# Recognition of a ribonuclease H-like protein by an antibody Fv

The target was a 14.7 kDa ribonuclease H-like protein with this sequence: MSKIISYSDGASRGNPGKAAIGIVLVGENKKTLREHSQTIGIATNNQAEYRAIIKALELAQDYTDDVECFLDSELIVKQLNREYKTKNLKLRELQRVVRQKEETFIRVTYKHVRRINPFIQRADELANLALDAL

The starting antibody Fv was: VH: EVKLVESGGGLVKPGGSLKLSCAASGFTFIQYYMSWVRQTADKRLEWVASISQDGKTYYSGSVKGRFTISRDIARNILYLQMSSLRSEDTAMYYCARGGTGGRILDYWGQGTLVTVSA VL: DVVVTQTPLSLPVSLGDQASISCRSSQSLLNSNGFTYLEWYLQKPGQSPKLLIYKVSNRYSGVPDRFSGSGSGTDFTLKISRVEAEDLGVYYCFQSLSDLGTFGGGTKLEIK

Here is the predicted structure of the unmutated complex.
């Protein structure tokens, strides 16, 4: 069992608008293990961030039972860490799916990372490439 | 470093009450499923009670209605309020941390001894 | 209620032997998420129990590779390929499928 680091970003062109997600999975040696991008239809920025986390956990379960998830949204991190209540009904539904995915792991942690982080920038790039290909 | 330190054990007469505490450090307490597990003198282990991240509580049939699990999130303390104690409740009581995704107990404390004797 | 039954209750061995411990569940421990929730714990003399194997076959951090878990559905096995003195103690299986988890009765691994 090895710890995996996940960087995820959700992008939306409009809020709501055409949206996509980008995920980068990185090993403890900081080598990229997996990159993923996909479009997700119409979503708000926050909905896209949650869907990126859901997909990141789906991908990570093939590599590890201990995942550290980084994302650029302090709001979503605090909601996932139970520091903020999630009142929006659509976000609560997505959060419930995140909790379900957490059950396949021994440990899942969520941390905020600023946009200058190169792996978050890559996740953002992946999401935008998916949107550009439409 | 993850640490779980139980306290509050002791000698109590049948029918009595006792409150156990588990001081937790080294992790964000609310993000983990927390449990009490007890071990009798014959070394058998019995899960006693758990509290989920969302505050839902679960009890073994042997203690349901007599024991209450609770937590103080701000102070990182897990509690077990025991009432109507019986001789069969005599055991070493362990505080255990579940994983963030469930009921797999990845860290255990040292235990605190509860003796129920006339 | 899920019952897990562990055999043998006592397993005398010589150092260097292979050891095998069985755990049987009264019902399948397979979750709808595709994973099976059966753990093994080791309690060394004078210590608290420690997680050894989770979800049937995954070694917890720091657990030597001489420990292996296997099984599916209702039948599970813990094997120790070459027993060392530090492996002595009591082994417990535990089903973590339900919120009402249950332990097996324990297997004492001891020198004969």
């Amino acid at each position: 069992m090895s710890k995996i680091i996940s960087y995820s970003d959700g992008a939306s062109r409009g809020n709501p608008g055409k949206a996509a997600i980008g995920i980068v999975l990185v090993g403890e040696n900081k080598k990229t293990l997996r990159e993923h991008s996909q479009t997700i239809g119409i979503a708000t920025n926050n909905q896209a961030e949650y869907r990126a986390i859901i997909k990141a956990l789906e991908l990570a379960q093939d590599y590890t039972d201990d995942v550290e998830c980084f994302l650029d949204s302090e709001l979503i991190v605090k909601q996932l860490n139970r520091e903020y209540k999630t009142k929006n009904l659509k976000l609560r539904e997505l959060q419930r799916v995140v909790r379900q995915k957490e059950e396949t792991f021994i440990r899942v942690t969520y941390k905020h990372v600023r946009r200058i982080n190169p792996f978050i920038q890559r996740a953002d790039e992946l999401a935008n490439l998916a949107l550009d290909a439409l | 470093e993850v640490k779980l330190v139980e306290s509050g054990g002791g000698l109590v007469k049948p029918g009595g009450s006792l409150k156990l505490s588990c001081a937790a450090s080294g992790f964000t307490f609310i993000q983990y499923y927390m449990s009490w597990v007890r071990q009798t003198a014959d070394k058998r282990l019995e899960w006693v009670a758990s509290i989920s991240q969302d505050g839902k509580t679960y009890y073994s049939g042997s203690v349901k209605g007599r024991f209450t699990i609770s937590r103080d999130i701000a102070r990182n303390i897990l509690y077990l309020q025991m009432s109507s104690l019986r001789s069969e409740d005599t055991a070493m009581y362990y505080c255990a941390r579940g994983g963030t995704g469930g009921r797999i107990l990845d860290y255990w404390g040292q235990g605190t001894l509860v003796t129920v004797s006339a | 209620d899920v019952v897990v039954t562990q055999t043998p209750l006592s397993l005398p061995v010589s150092l260097g032997d292979q050891a095998s411990i069985s755990c049987r569940s009264s019902q399948s421990l397979l979750n709808s998420n595709g994973f099976t929730y059966l753990e093994w714990y080791l309690q060394k003399p004078g210590q608290s129990p420690k997680l050894l194997i989770y979800k049937v076959s995954n070694r917890y951090s720091g657990v030597p590779d001489r420990f292996s878990g296997s099984g599916s559905g209702t039948d599970f096995t813990l094997k120790i390929s070459r027993v060392e003195a530090e492996d002595l103690g009591v082994y417990y299986c535990f089903q973590s499928l339900s919120d009402l988890g249950t332990f097996g009765g324990g297997t004492k691994l001891e020198i004969k």

The site comprised the target's loop and strand from F105 to V108, the preceding helix end at E103 and T104, and D65, N81 and R82. Antibody residues are marked heavy or light and numbered sequentially along each chain; unmarked residues belong to the target. All structures and binding effects were computed, and none was checked by experiment.

1. The first mutant combined heavy K56N and heavy G102S, at positions with no stable target contact. The modelled interface improved, and this became the current lead. Heavy S102, in CDR-H3, hydrogen-bonded to the F105 backbone, and heavy D106 gained packing against I106. Since heavy N56 made no contact, the new hydroxyl was the likelier contributor.

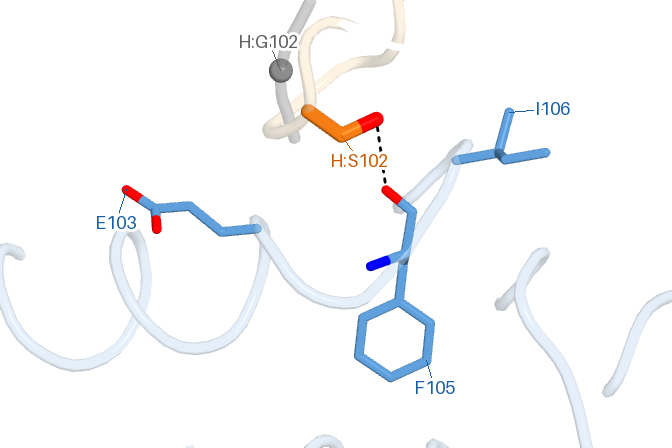
Heavy G102S beside E103, F105 and I106, with the old side chain gray, the new one orange and target residues blue. These views use one predicted model apiece and draw its polar contacts as dashes; some don't hold up in repeat predictions, and the text doesn't count them.

2. Heavy S102T altered that serine, alongside light N58R, where asparagine grazed D65, and light L100S, outside the interface. Computed binding went down. Light R58 formed a salt bridge with D65, but heavy T102 rested on E103 without bonding to F105. Its extra methyl group may have displaced the hydroxyl.

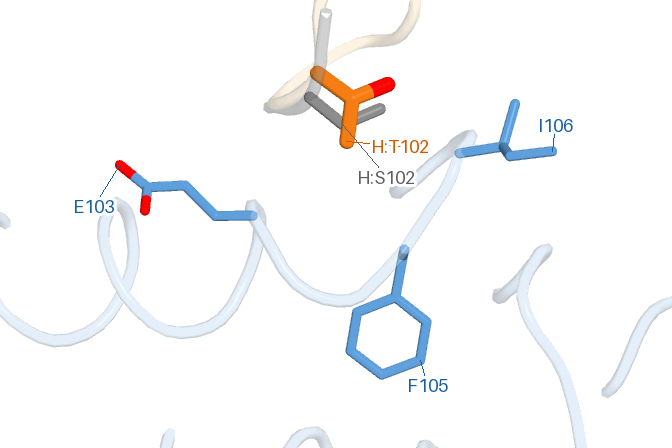
Heavy S102T with E103, F105 and I106.

3. Heavy T100S changed a residue that bonded to the I106 and V108 backbones, while light N33D and F35Y changed two CDR-L1 residues lying against T104. The mutant was predicted to be strongly deleterious. Heavy S100 kept both bonds, but light Y37 lost its bond to the E103 backbone. A new carboxylate near acidic E103 may have unsettled CDR-L1.

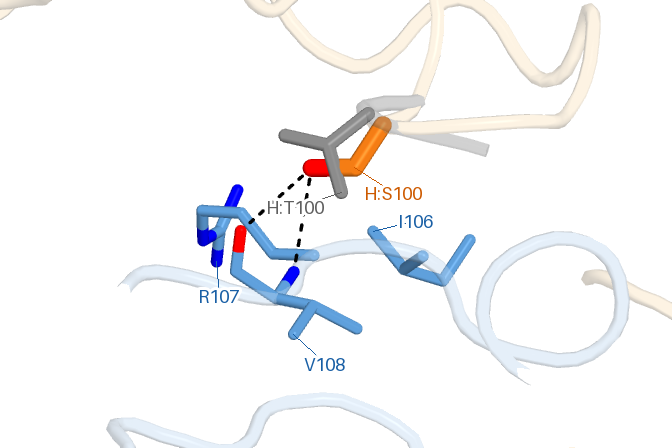
Heavy T100S alongside I106, R107 and V108.

4. Heavy R97G removed a positive charge near R107. With it came light Y54H, at a framework tyrosine contacting D65 and I106, and light R59F, at a residue brushing M1. The modelled interface deteriorated. Light H54 preserved the contacts and R107 found new partners, but heavy S102 released F105 and heavy I30 left R82. These losses perhaps outweighed any relief of repulsion.

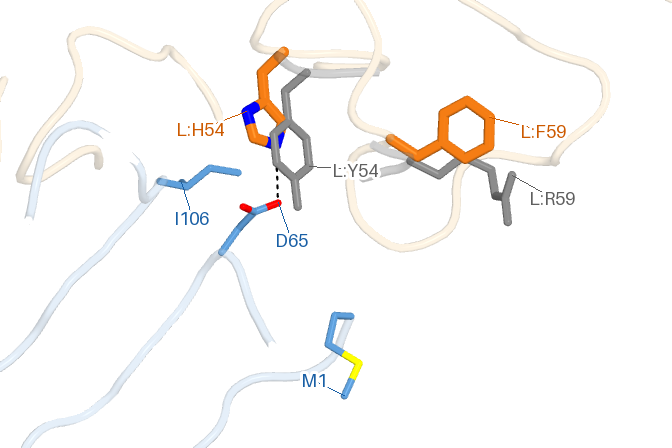
Light Y54H and R59F near M1, D65 and I106.

5. Light N58R returned at the edge of D65, with light F35V, where phenylalanine touched Q61 and T104, and heavy R103K, at a noncontacting position. The edits were predicted to strengthen binding and were carried forward. Light R58 paired with D65 and lay against M1, while light V35 still reached T104. The salt bridge plausibly helped, its benefit masked in mutant 2 by the accompanying edits.

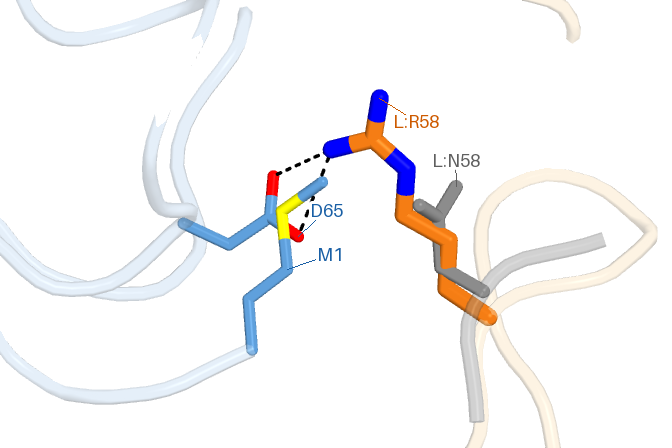
Light N58R with M1 and D65.

6. Heavy S102F and light Y37N replaced the partners of the F105 and E103 backbones, and light Y60D replaced a ring resting on I106. Computed binding fell sharply. None of the new residues held a stable contact. Phenylalanine lacked the hydroxyl, asparagine was probably too short, and aspartate was a poor match for a hydrophobic side chain.

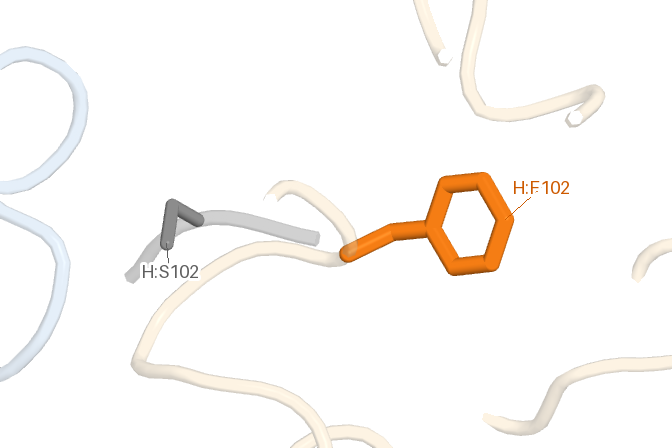
Heavy S102F, with the old binder superimposed on the new pose.

7. Heavy T28S in CDR-H1 joined light S98T and G101L in CDR-L3, all at positions without a steady target partner. The mutant was superior by the score and became the current lead. The new residues also stayed off the target, but heavy Q31 now bonded to the N81 backbone and to R82. An indirect effect was possible, though the contacts offered no clear explanation.

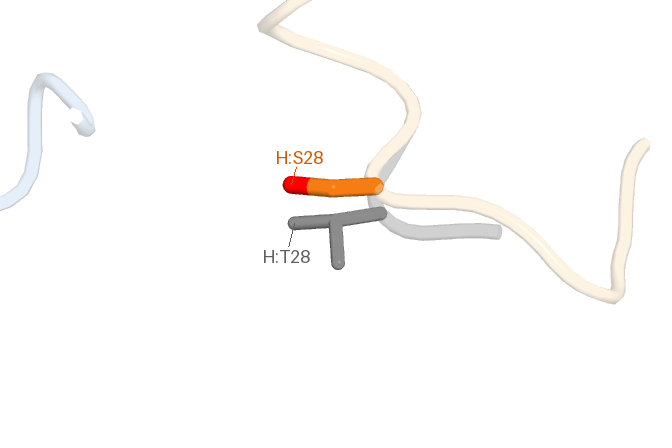
Heavy T28S, with no target residue near enough to draw.

8. Heavy R97K, near R107, was combined with heavy I104T, against I106, and light N33D, against T104. The modelled interface deteriorated markedly. Heavy T104 still met I106, but light D33 sat near the like charge of E103, and heavy Q31 lost its hydrogen bonds. Repulsion and a less hydrophobic cover for I106 could both have contributed.

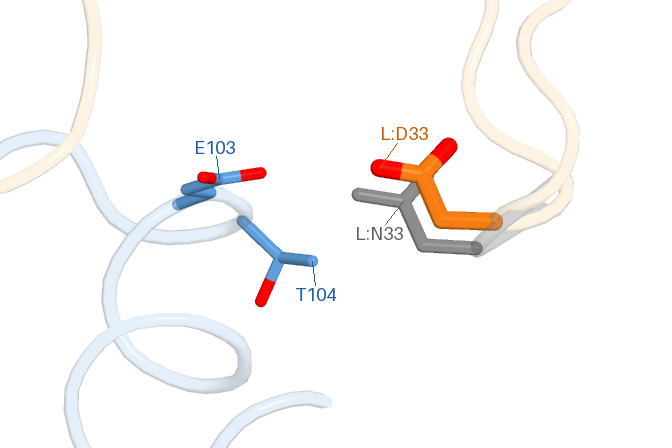
Light N33D beside E103 and T104.

9. Heavy D106L replaced the salt-bridge partner of R107, and light Y37E the tyrosine bonded to the E103 backbone. The pair was predicted to weaken binding greatly. Heavy L106 settled against I106, while light E37 only grazed E103. Nonpolar packing apparently could not make up for the lost charge pair and hydrogen bonds, including that of heavy S102.

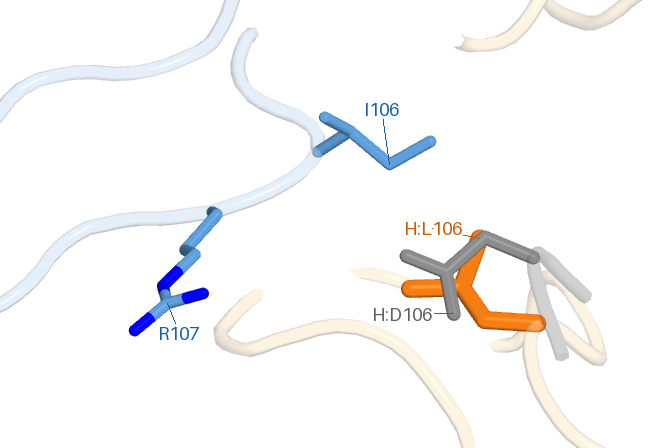
Heavy D106L with I106 and R107.

10. Heavy G101A added a methyl group where glycine skimmed E102 and E103; light Y37G and Y54T removed the tyrosines bonded to E103 and D65. The mutant was far inferior by the score. Heavy A101 gained a backbone bond to I106, but light G37 lost contact, and light T54 bonded to D65 without packing against it. Losing both rings probably left the interface poorly filled.

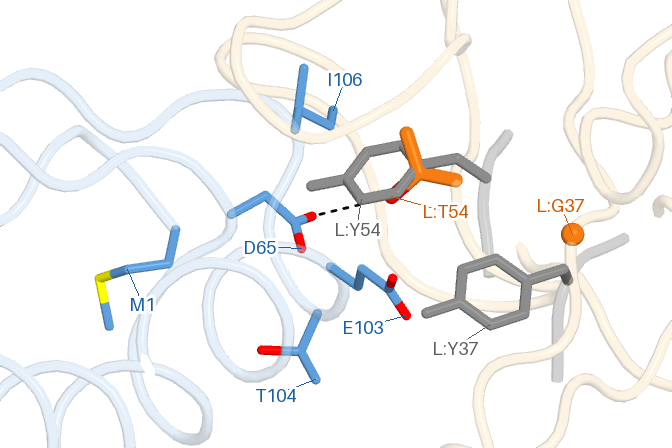
Light Y54T and Y37G with M1, D65, E103, T104 and I106.

11. Heavy Q31Y replaced the glutamine bonded to N81 and R82, and heavy S102T the serine bonded to F105. Computed binding dropped steeply. Heavy Y31 merely leaned on N81, and heavy T102 made only glancing contacts. The loss of hydrogen bonds at both positions was the likely cause.

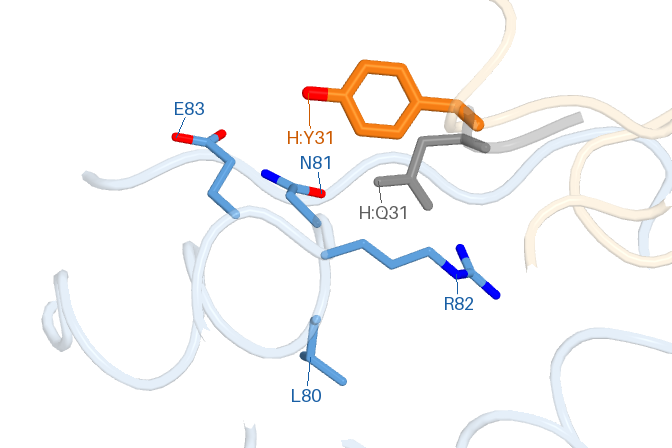
Heavy Q31Y near L80, N81, R82 and E83.

12. Heavy G99T, at a glycine just touching I106, accompanied heavy S102Y and light Y37N, at the partners of the F105 and E103 backbones. The combination was predicted to be highly deleterious. Heavy T99 packed against I106 and heavy Y102 against E103, but both bonds to the backbone disappeared. Added bulk seemed a poor substitute for well-placed hydroxyls.

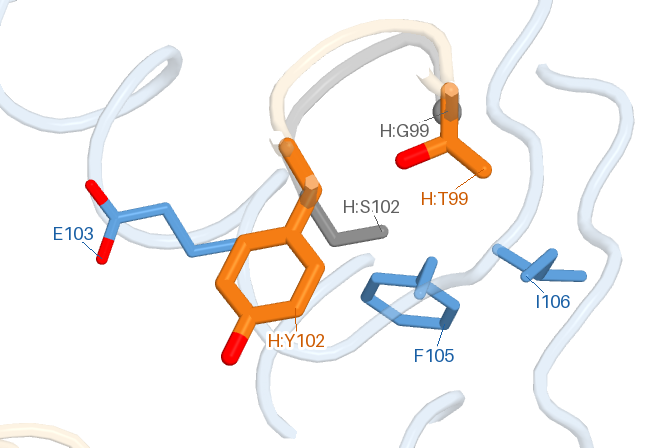
Heavy S102Y and G99T beside E103, F105 and I106.

13. Heavy Q53E changed a residue against R82, heavy G101D the glycine beside E102 and E103, and light Y54P the tyrosine on D65 and I106. This mutant was much inferior to the current lead by the score. Its pose was too uncertain to assign contacts. An acid beside two glutamates and a proline in the framework were both plausible liabilities.

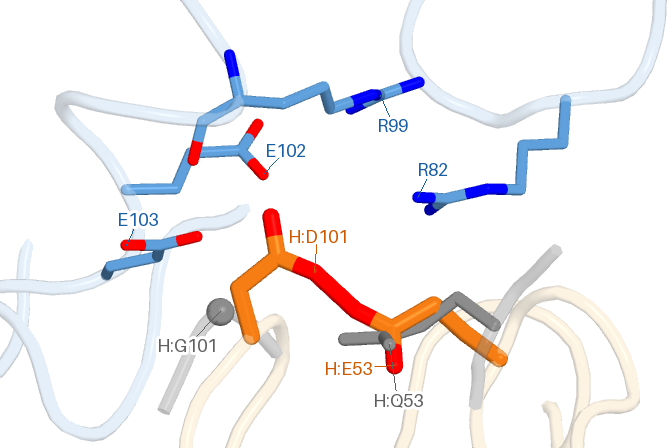
Heavy G101D and Q53E with R82, R99, E102 and E103.

14. Heavy G101R put a positive charge where glycine bordered E102 and E103, and light Y54F removed the hydroxyl from the tyrosine bonded to D65. The modelled interface deteriorated severely. Heavy R101 formed a salt bridge with E103 but also approached R82, while light F54 and heavy S102 made no hydrogen bonds to the target. Arginine may have crowded CDR-H3, compounding the loss at D65.

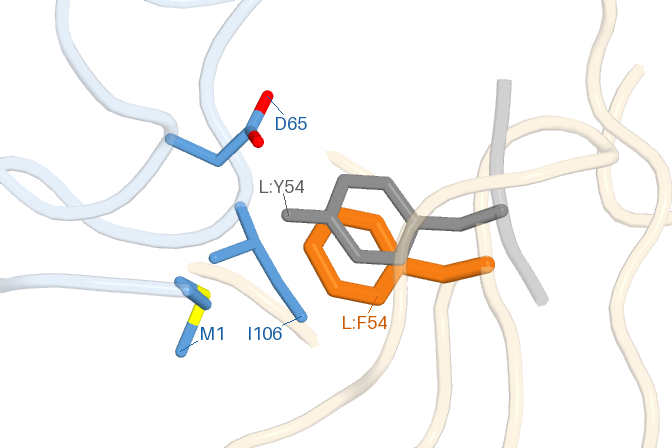
Light Y54F near M1, D65 and I106.

15. Heavy G101S altered the same glycine, with light N33E at the T104 contact and light Y37Q at the E103 backbone bond. Computed binding went down substantially. Heavy S101 bonded to the E102 and V108 backbones, and light E33 paired with K101. However, light Q37 scarcely reached E103, and heavy I30 and Q31 let go of R82, suggesting that the new bonds came at the expense of the original fit.

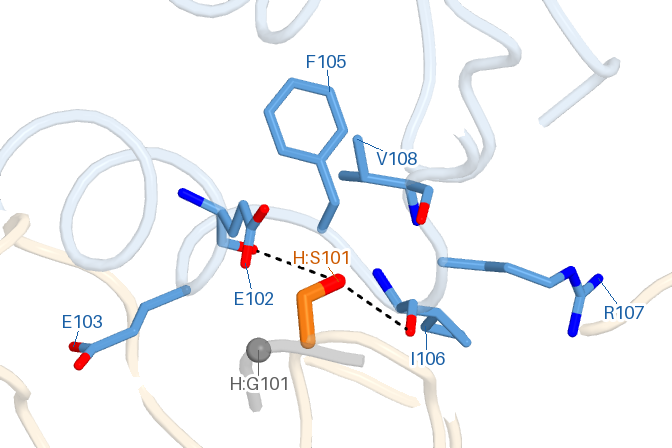
Heavy G101S among E102, E103 and F105 through V108.

16. Heavy I30S and Y32F altered residues resting on R82 and R107, and heavy T100M replaced the threonine bonded to I106 and V108. The edits were predicted to weaken binding considerably. No reliable pose emerged, so contacts could not explain the result, although methionine had no hydroxyl to offer the V108 backbone.

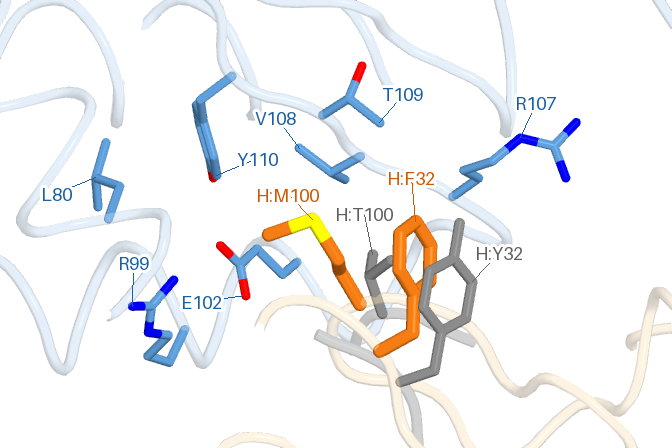
Heavy T100M and Y32F with target residues including L80, R107 and V108.

17. Heavy I30W enlarged the residue against R82, while heavy S102D and light Y54F changed the hydrogen-bond partners of F105 and D65. The mutant was predicted to be severely deleterious. It could not be placed on the target with confidence, so a role for the bulky indole or the missing hydroxyls remained conjecture.

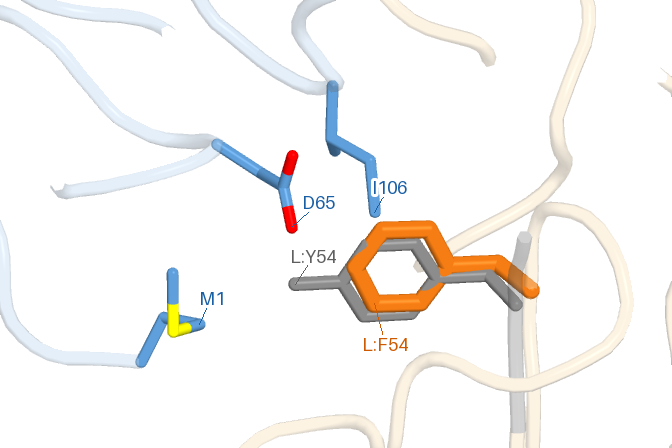
Light Y54F with M1, D65 and I106.

Mutant 7 was the best design overall, with a confidently modelled interface and predicted binding far better than at the start. It carried heavy T28S, K56N, G102S and R103K, and light F35V, N58R, S98T and G101L.

Its sequence was: VH: EVKLVESGGGLVKPGGSLKLSCAASGFSFIQYYMSWVRQTADKRLEWVASISQDGNTYYSGSVKGRFTISRDIARNILYLQMSSLRSEDTAMYYCARGGTGSKILDYWGQGTLVTVSA VL: DVVVTQTPLSLPVSLGDQASISCRSSQSLLNSNGVTYLEWYLQKPGQSPKLLIYKVSRRYSGVPDRFSGSGSGTDFTLKISRVEAEDLGVYYCFQSLTDLLTFGGGTKLEIK

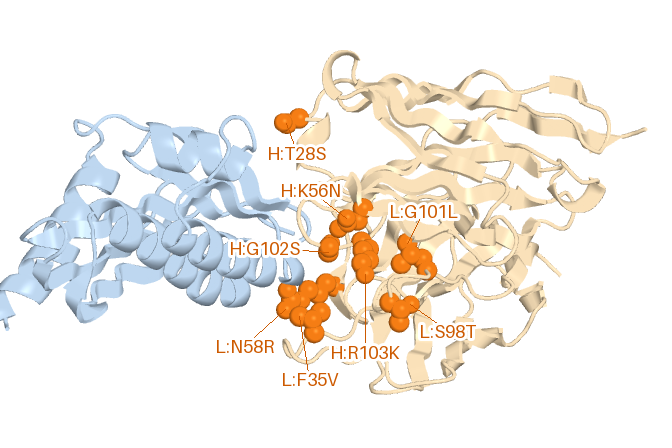
The final complex, with the target pale blue, the binder pale orange and side chains that differ from the start as orange spheres.

The predictions favored a binder that offered hydroxyls to the target's exposed backbone: heavy T100 at V108, a small serine at heavy 102 for F105, and the long reach of light Y37 at E103. Around these they favored complementary charges, with heavy D54 at R82, heavy D106 at R107, and light K55 and R58 at D65. Heavy I104 and light Y54 covered I106, the tyrosine also bonding to D65, while the polar heavy Q31 engaged N81 and R82.

The predictions disfavored mutants with anything larger than serine at heavy 102, any side chain tried at heavy 101, an acid at light 33, or a replacement for light Y37 or Y54. Because edits always came in groups, each of these preferences was an inference. New contacts generally failed to raise computed binding when they cost the existing hydrogen bonds to the target's backbone.